# Nanobody mutations at a loop-and-helix site on SUI1

A phenylalanine in a loop of the target, close to stretches of helix, marked the site for this nanobody. The target was the eukaryotic protein translation factor SUI1 homolog. All structures and binding effects described here were computed, not measured.

Target sequence: MSDLDVTLPSAFDPFAEANAEDAGAGPGAKDYVHVRIQQRNGRKSLTTVQGLKKEFSYNKILKDLKKEFCCNGTVVQDPELGQVIQLQGDQRKNVATFLVQAGIAKKELIKIHGF

Starting nanobody: QVQLVESGGGLVQAGGSLRLSCAASGRISIIDTMGWYRQAPGKQRELVAAISDDGKTDYGDFVKGRFTISRGNAKNTVYLQMNSLSVEDTAVYYCAAINKYLVGDGYPEEEYVDYWGQGTQVTVSS

Structure prediction before any mutation:
């Protein structure tokens, strides 16, 4: 009931079940932090962290992540996603734990992909 | 996560002094700036004093040199020495802490406070 068009198409699409709320449905989408694994042929995997609040210093966070996990990493600027932290190896569990314990993200707002 | 526990509030006569303490527990290594805010009934919460990890201090304009913030050697405790108290200082005083990963020069903005204490009442009688 309500303005269902916010969650459905006219910009509706038939596969919207996958992302009707967050496919640009507006500000109702939650500010999730996405932690992903990226596999590369012939190279070590990368863990990416996307969606940290702009108020945080990504360089300070990266510095401590590299130190604590003994891994390489960098911050890259993505035109669509903003700043993204990349870490060498599968650090998904380690990063999620760190972000919660460091007060950078709430557990319920962290999405770990590729499990 | 960090917990903040205030102590030292109470009733004092105008012109008197109080010393507030705030003890942090938990992952204190993620805290850079600690400080005090206050809120009187019907007013917005306002900065009283802040002290960063490197010892830089900042005070609200109304303090006018009457209060001094300090940090203990272990950096998990802050103190607010409040002198020359007046009735206008009556408020609930909250300990606050700011995450070290926040961007900025350590000046506390209320919107960036990650951790709040429960508050301690300071009442100044005339």
């Amino acid at each position: 009931m309500s303005d269902l068009d916010v969650t459905l198409p006219s910009a509706f699409d038939p596969f919207a079940e996958a992302n009707a709320e967050d496919a640009g449905a507006g500000p109702g989408a939650k500010d999730y932090v996405h932690v992903r694994i990226q596999q590369r042929n012939g190279r070590k995997s990368l863990t990416t962290v996307q969606g940290l609040k702009k108020e945080f210093s990504y360089n300070k966070i990266l510095k401590d992540l590299k130190k604590e996990f003994c891994c390489n990493g960098t911050v890259v600027q993505d035109p669509e996603l903003g700043q993204v932290i990349q870490l060498q190896g599968d650090q998904r569990k380690n990063v999620a734990t760190f972000l919660v314990q460091a007060g950078i993200a709430k557990k319920e707002l962290i999405k770990i992909h590729g499990f | 996560q960090v917990q903040l526990v205030e102590s030292g509030g109470g009733l004092v006569q105008a012109g008197g002094s109080l010393r507030l303490s705030c003890a942090a527990s938990g992952r204190i290594s993620i805290i850079d700036t600690m400080g005090w805010y206050r809120q009187a009934p019907g007013k917005q919460r306002e900065l009283v004093a802040a002290i960063s990890d490197d010892g830089k201090t900042d005070y609200g304009d109304f303090v006018k040199g009457r209060f001094t913030i300090s940090r203990g050697n272990a950096k998990n405790t802050v103190y607010l020495q409040m002198n020359s108290l007046s009735v206008e200082d009556t408020a609930v005083y909250y300990c606050a802490a700011i995450n070290k990963y926040l961007v900025g020069d350590g000046y506390p903005e209320e919107e960036y406070v990650d951790y709040w204490g429960q508050g301690t009442q300071v009442t100044v009688s005339s």

Numbering is sequential along each chain and follows no antibody scheme. Because the ranges overlap, target residues are always identified as such, and all others belong to the binder.

In the starting model, Y101 of CDR3 lay against that phenylalanine, target F56, and against target K60, I61, D64, F98, A102 and I104. It also hydrogen-bonded to target D64 and, backbone to backbone, to target S57. N99 bonded to the backbone of target A102, and K100 formed a salt bridge with target D64. L102, V103 and Y112 met the loop around target E55, while R27 and I30 of CDR1 reached target Q101 and A102, respectively.

Each mutant was built on, and compared with, the best design at that point, called the parent.

## I30V/N99F

With I30V/N99F installed, the nanobody was predicted to be an inferior binder. I30 had rested against target A102, and N99 had hydrogen-bonded to that residue's backbone. The mutant could not be placed reliably. Replacing a small amide with a bulky ring unable to make that bond was a plausible cause, although the shorter valine may have contributed.

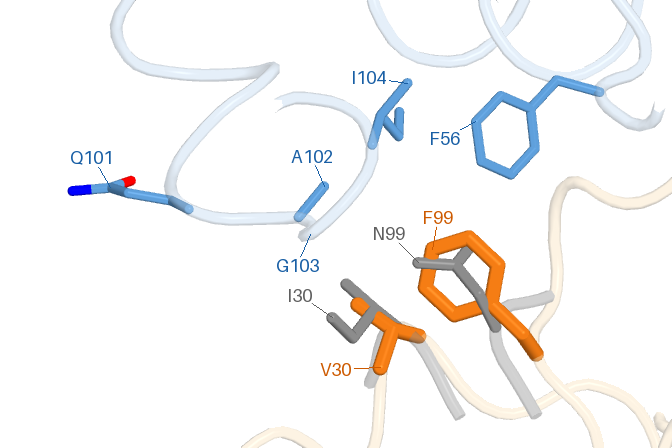
I30V/N99F near target F56, Q101, A102 and I104, with old side chains in gray, new ones in orange and target residues in blue. In every panel, a dashed line is a polar contact in that particular model; the text follows the consensus of the predictions, so the two can differ.

## K100N/L102W

The K100N/L102W mutant was expected to bind less tightly than the parent. Neutral asparagine could not preserve the salt bridge to target D64, and tryptophan added bulk where leucine had met target E55 and F56. No dependable complex emerged, so lost charge and crowding both remained possible explanations.

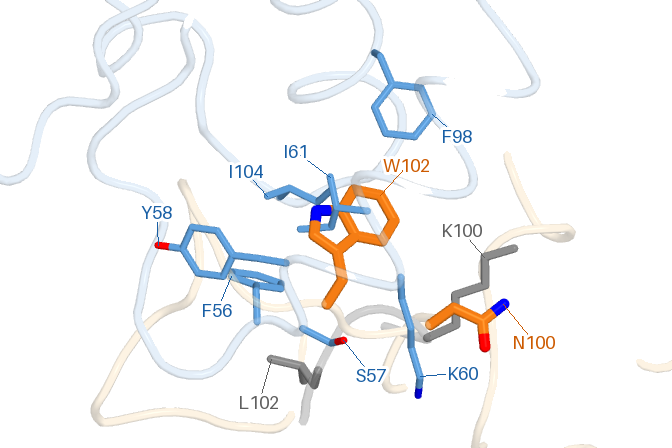
K100N/L102W laid onto the parent's pose, near target F56, S57, K60 and I61.

## V103Y/Y115L

For V103Y/Y115L, predicted binding stayed about where it was, and the parent was kept. Y103 retained the backbone hydrogen bond with target E55 but gave up valine's packing against target E55, F56 and S57. L115 lost a glancing contact with target G103. The backbone bond may therefore have mattered more than valine's particular shape.

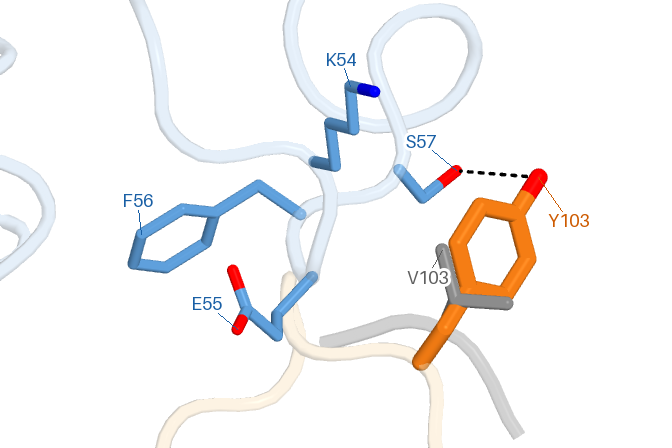
V103Y beside target K54, E55, F56 and S57.

## N99T/Y112F

Computationally, the nanobody carrying N99T/Y112F bound unfavorably compared with the parent, and its position on the target was uncertain. Threonine, though polar, may have been too short to replace asparagine's bond to the backbone of target A102. Removing the hydroxyl from Y112, which had leaned on target E55, could also have carried a cost.

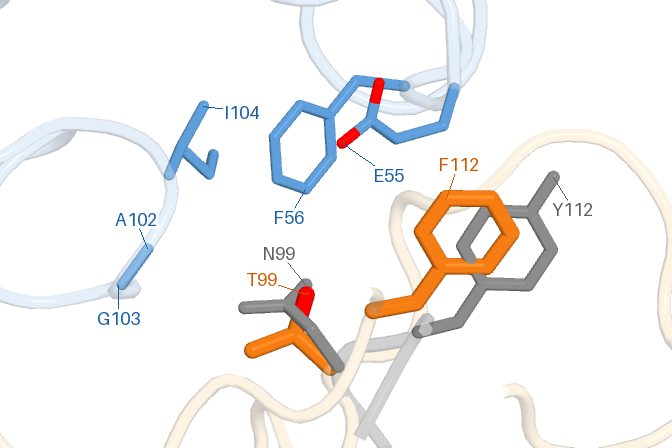
N99T/Y112F with target E55, F56, A102, G103 and I104.

## Y101E/L102Y

The short version for Y101E/L102Y was a prediction of worse binding. Glutamate replaced the ring that had sat among target F56, I61, F98 and I104, and tyrosine enlarged the neighbor lying against target E55 and F56. The modelled complex was unreliable, but a carboxylate seemed poorly suited to a largely hydrophobic pocket bordered by acidic target D64.

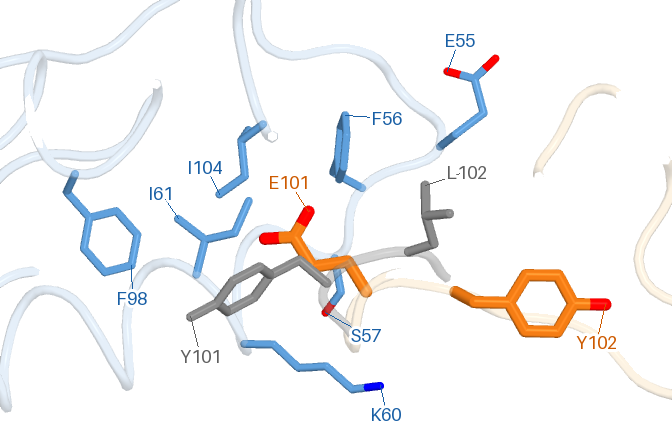
Y101E/L102Y laid onto the parent's pose, among target E55, F56, I61, F98 and I104.

## I28T/K100Q

Once I28T/K100Q was in place, the nanobody was modelled as a poorer binder, with no well-defined placement. I28 in CDR1 had made no lasting target contact, whereas K100 had paired with target D64. Loss of that charge pair was the simpler explanation, but an effect of threonine on the shape of CDR1 could not be excluded.

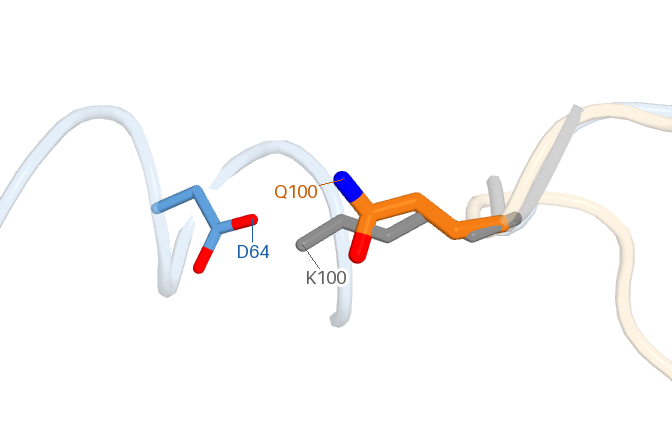
K100Q laid onto the parent's pose, beside target D64.

## R27K

The R27K mutant was expected to bind about as well as the parent, and it was not adopted. Lysine still lay against target Q101 but lacked arginine's hydrogen bond to it. Since this mutation came alone, it suggested that the bond added little, as is common when water can satisfy both partners.

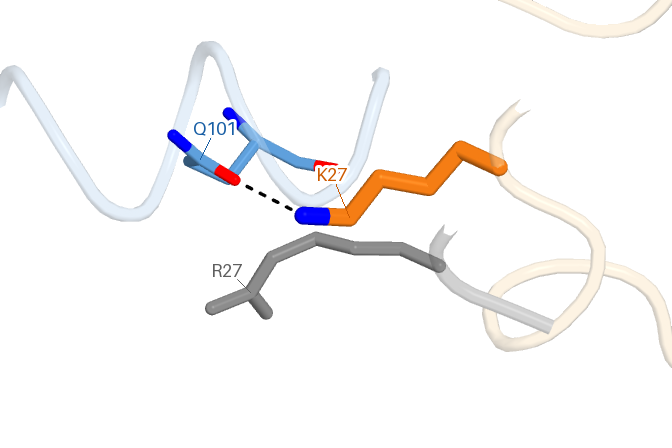
R27K beside target Q101.

## R27G/I30W

When it came to R27G/I30W, computed binding was essentially unchanged. Glycine gave up the contacts with target Q101, while the larger W30 spanned both target Q101 and A102. Either tryptophan made up for the missing arginine or these CDR1 contacts counted for little. The starting design remained the parent.

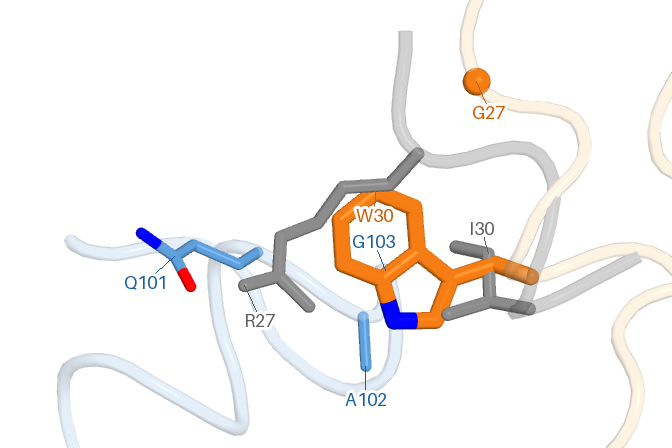
R27G/I30W near target Q101, A102 and G103.

## N99Q/V103W

In the calculations, N99Q/V103W bound less favorably than the parent and gave no trustworthy arrangement on the target. Glutamine kept the amide but moved it outward by a methylene, perhaps spoiling the bond to the backbone of target A102. Tryptophan might also have crowded the loop at target E55, although tyrosine had been tolerated at binder position 103.

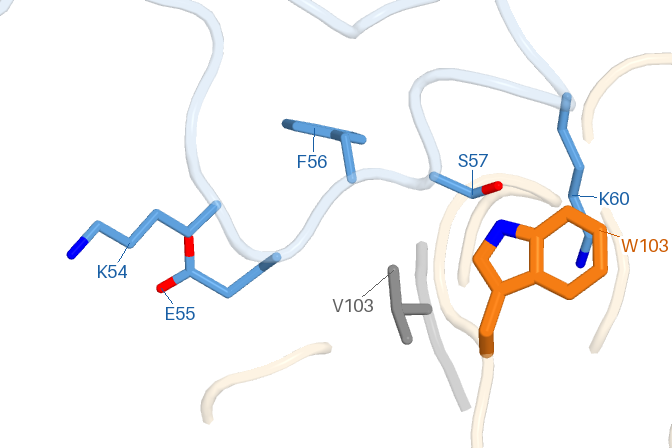
V103W laid onto the parent's pose, with target K54, E55, F56, S57 and K60.

## K100E/Y112F

In brief, K100E/Y112F was predicted to weaken binding. Glutamate put a negative charge where lysine had paired with target D64, which would be expected to turn attraction into repulsion. The mutant's geometry was too uncertain to confirm this, and the effect of Y112F beside target E55 was not isolated.

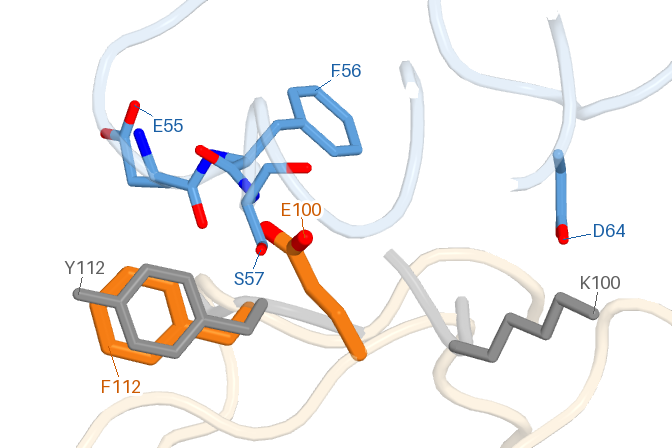
K100E/Y112F laid onto the parent's pose, near target E55, F56, S57 and D64.

## D105S/P108L

With D105S/P108L installed, the nanobody was predicted to be a superior binder, and it became the parent. Neither CDR3 position had held a steady target contact before. S105 now hydrogen-bonded to target K60, L108 still made no regular contact, and V103 lost its packing against target F56. The new bond may have helped, but so may a change in loop shape on removing proline, and the credit belonged to the pair.

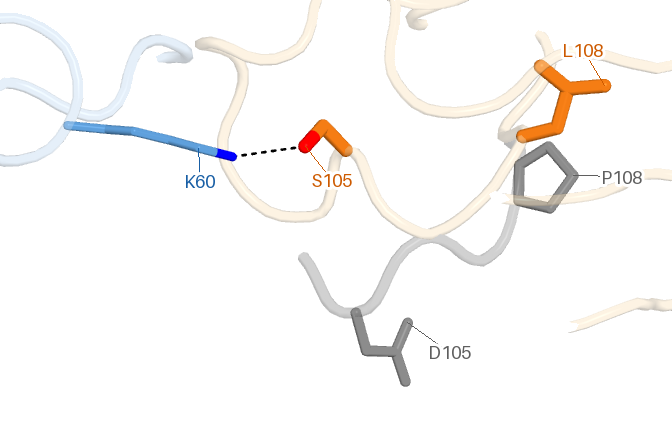
D105S/P108L near target K60, with the earlier binder laid onto the new pose.

## Y101F/L102D

The Y101F/L102D mutant was expected to bind far less tightly than the new parent, and it found no reliable placement. Phenylalanine kept the ring but lacked the hydroxyl for bonding to target D64. Aspartate replaced a hydrophobic contact with target E55 and F56 by a negative charge, plausibly repelling the target's glutamate. This mutant alone could not separate the two effects.

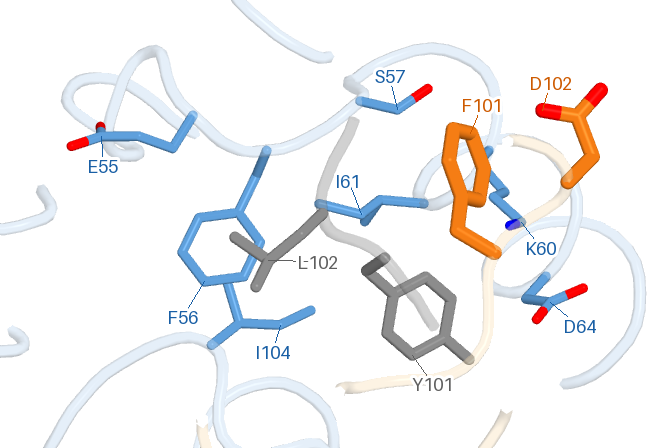
Y101F/L102D laid onto the parent's pose, with target E55, F56, K60 and D64.

## R27K/V103K

With R27K/V103K, modelled binding improved, and both mutations were carried forward. K103 kept the backbone bond with target E55 and the packing against target E55 and S57, regained contact with target F56, and added a hydrogen bond to the backbone of target K54. The L102 backbone also gained a bond to target K60.

K27 only grazed target Q101, where arginine had packed. Because R27K alone had made little difference on an earlier parent, V103K was the likelier contributor, perhaps because lysine combines a flexible nonpolar stem with a hydrogen-bonding tip.

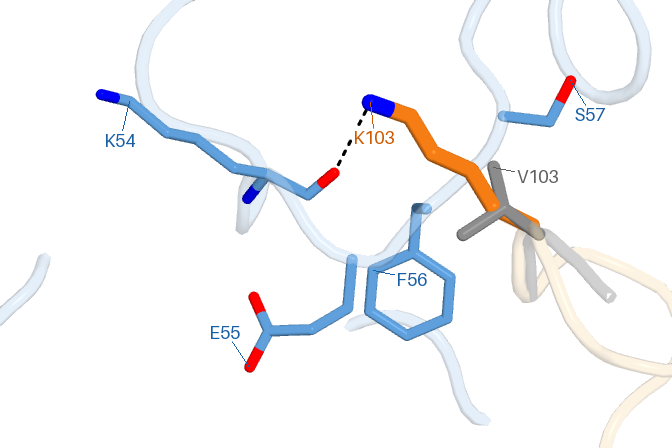
V103K alongside target K54, E55, F56 and S57.

## K100I/K103T

Computationally, K100I/K103T bound much less favorably than the parent. K100 had supplied the salt bridge to target D64 and, in this parent, a backbone bond to target K60, which I100 merely brushed. T103 hydrogen-bonded to the backbone of target E55 and S57 but lost lysine's packing and its bond to target K54. The bonds from L102 and S105 to target K60 also disappeared, suggesting that the disturbance spread along CDR3.

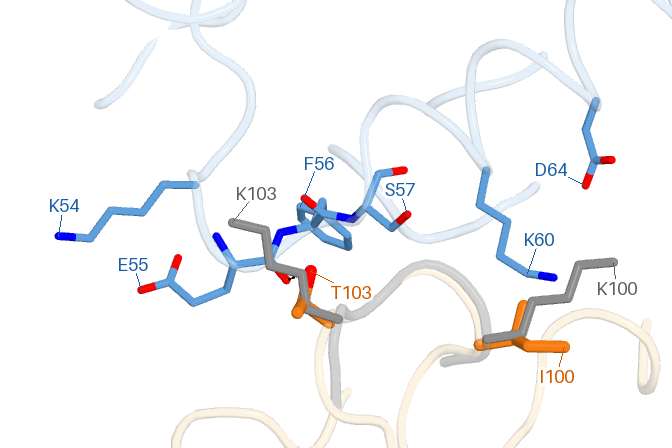
K100I/K103T with target K54, E55, S57, K60 and D64.

## Y101I/L102E

The prediction for Y101I/L102E was much worse binding, and the complex was poorly defined. Branched isoleucine probably could not fill the space that tyrosine's ring had occupied between target F56, I61 and F98. Glutamate again placed an acid at binder position 102, next to target E55. Either change could have accounted for much of the loss.

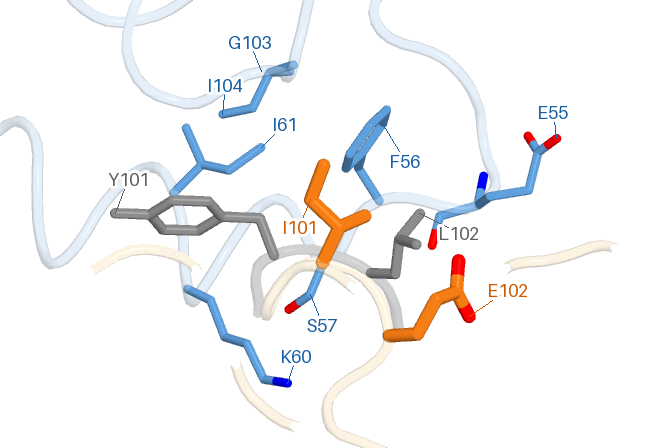
Y101I/L102E laid onto the parent's pose, near target E55, F56, K60, I61 and I104.

## N99M/K103R

Carrying N99M/K103R, the nanobody was predicted to be a far inferior binder, with no convincing fit to the target. Methionine could not reproduce asparagine's hydrogen bond to the backbone of target A102. Arginine preserved the positive charge, though its broader tip may have fitted poorly near target K54. The other losses involving N99 cast suspicion on methionine without isolating it.

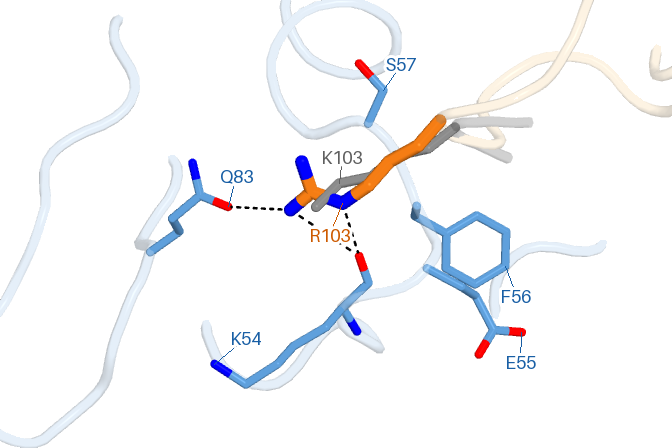
K103R with target K54, E55, F56, S57 and Q83.

## D114S

The D114S mutant was expected to bind more tightly than the parent, and it took the parent's place. Neither aspartate nor serine at this CDR3 position made a persistent contact with the target, so the contacts did not explain the gain. An indirect effect on loop shape or overall charge was possible.

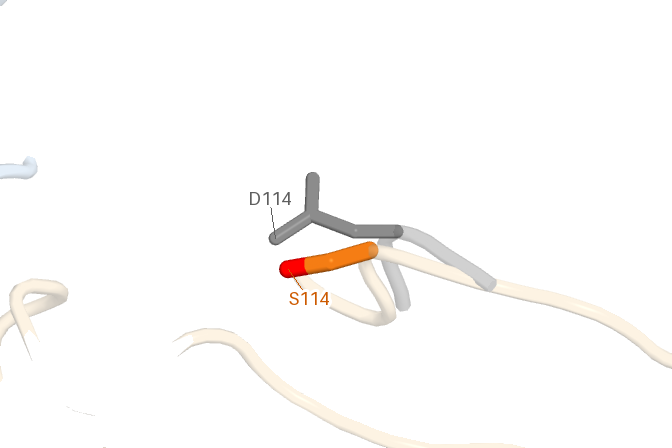
D114S, with no target residue close enough to be drawn.

## Y101F

As for Y101F, predicted binding stayed about level, and the parent kept its tyrosine. Phenylalanine preserved all the packing in the pocket and the backbone bond with target S57, losing only the hydrogen bond to target D64. The ring therefore seemed to matter more than the hydroxyl. This also pointed to L102D as the main liability in Y101F/L102D, although that pair was made on an earlier parent.

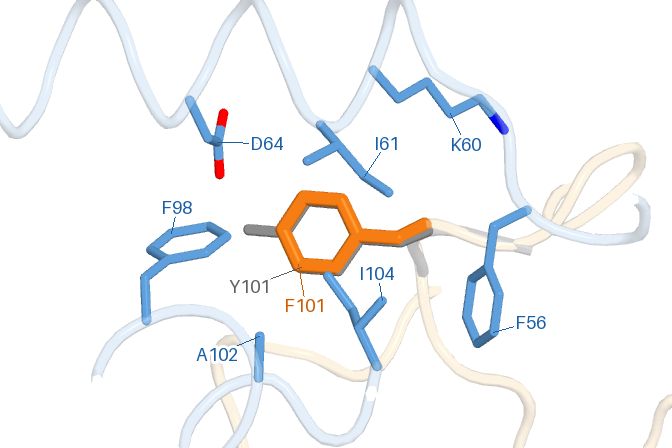
Y101F among target F56, K60, I61, D64, F98, A102 and I104.

## R27K/V103K/D105S/P108L/D114S combined

The best design overall carried R27K/V103K/D105S/P108L/D114S. It was predicted to bind far better than the start, and its interface was modelled with moderate confidence.

Final nanobody: QVQLVESGGGLVQAGGSLRLSCAASGKISIIDTMGWYRQAPGKQRELVAAISDDGKTDYGDFVKGRFTISRGNAKNTVYLQMNSLSVEDTAVYYCAAINKYLKGSGYLEEEYVSYWGQGTQVTVSS

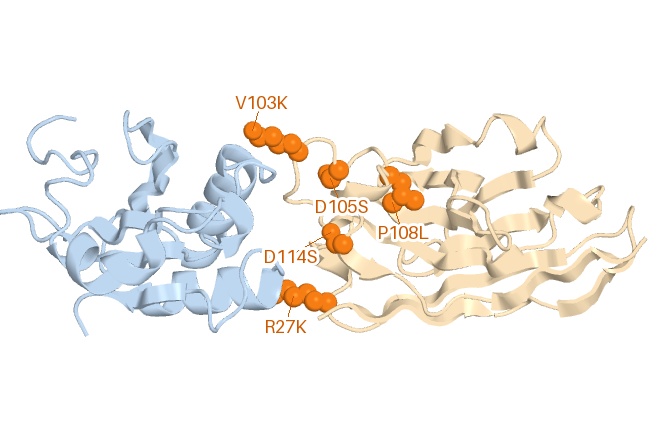
The whole final complex, with the target in pale blue, the binder in pale orange and the side chains that differ from the start as orange spheres.

## What the predictions favored

The predictions favored an interface carried by binder positions 99 to 103. At its center was an aromatic ring at 101, either tyrosine or phenylalanine, seated among target F56, I61, F98 and I104. Before it came asparagine at 99 for the backbone of target A102 and lysine at 100 for target D64. After it came a hydrophobic leucine at 102 against target E55 and F56, and lysine at 103 reaching the backbone of target K54 while its own backbone paired with target E55. These flanking preferences were inferred from double mutants and were correspondingly less certain.

Outside that stretch, the models favored serine at 105 together with leucine at 108, and serine over aspartate at 114. CDR1 appeared more permissive, accepting different ways of covering target Q101 and A102.

The changes to avoid, on these predictions, were acidic side chains at binder positions 100 to 102, loss of the positive charge at 100, loss of the ring at 101, and replacement of N99, even by the closely related glutamine.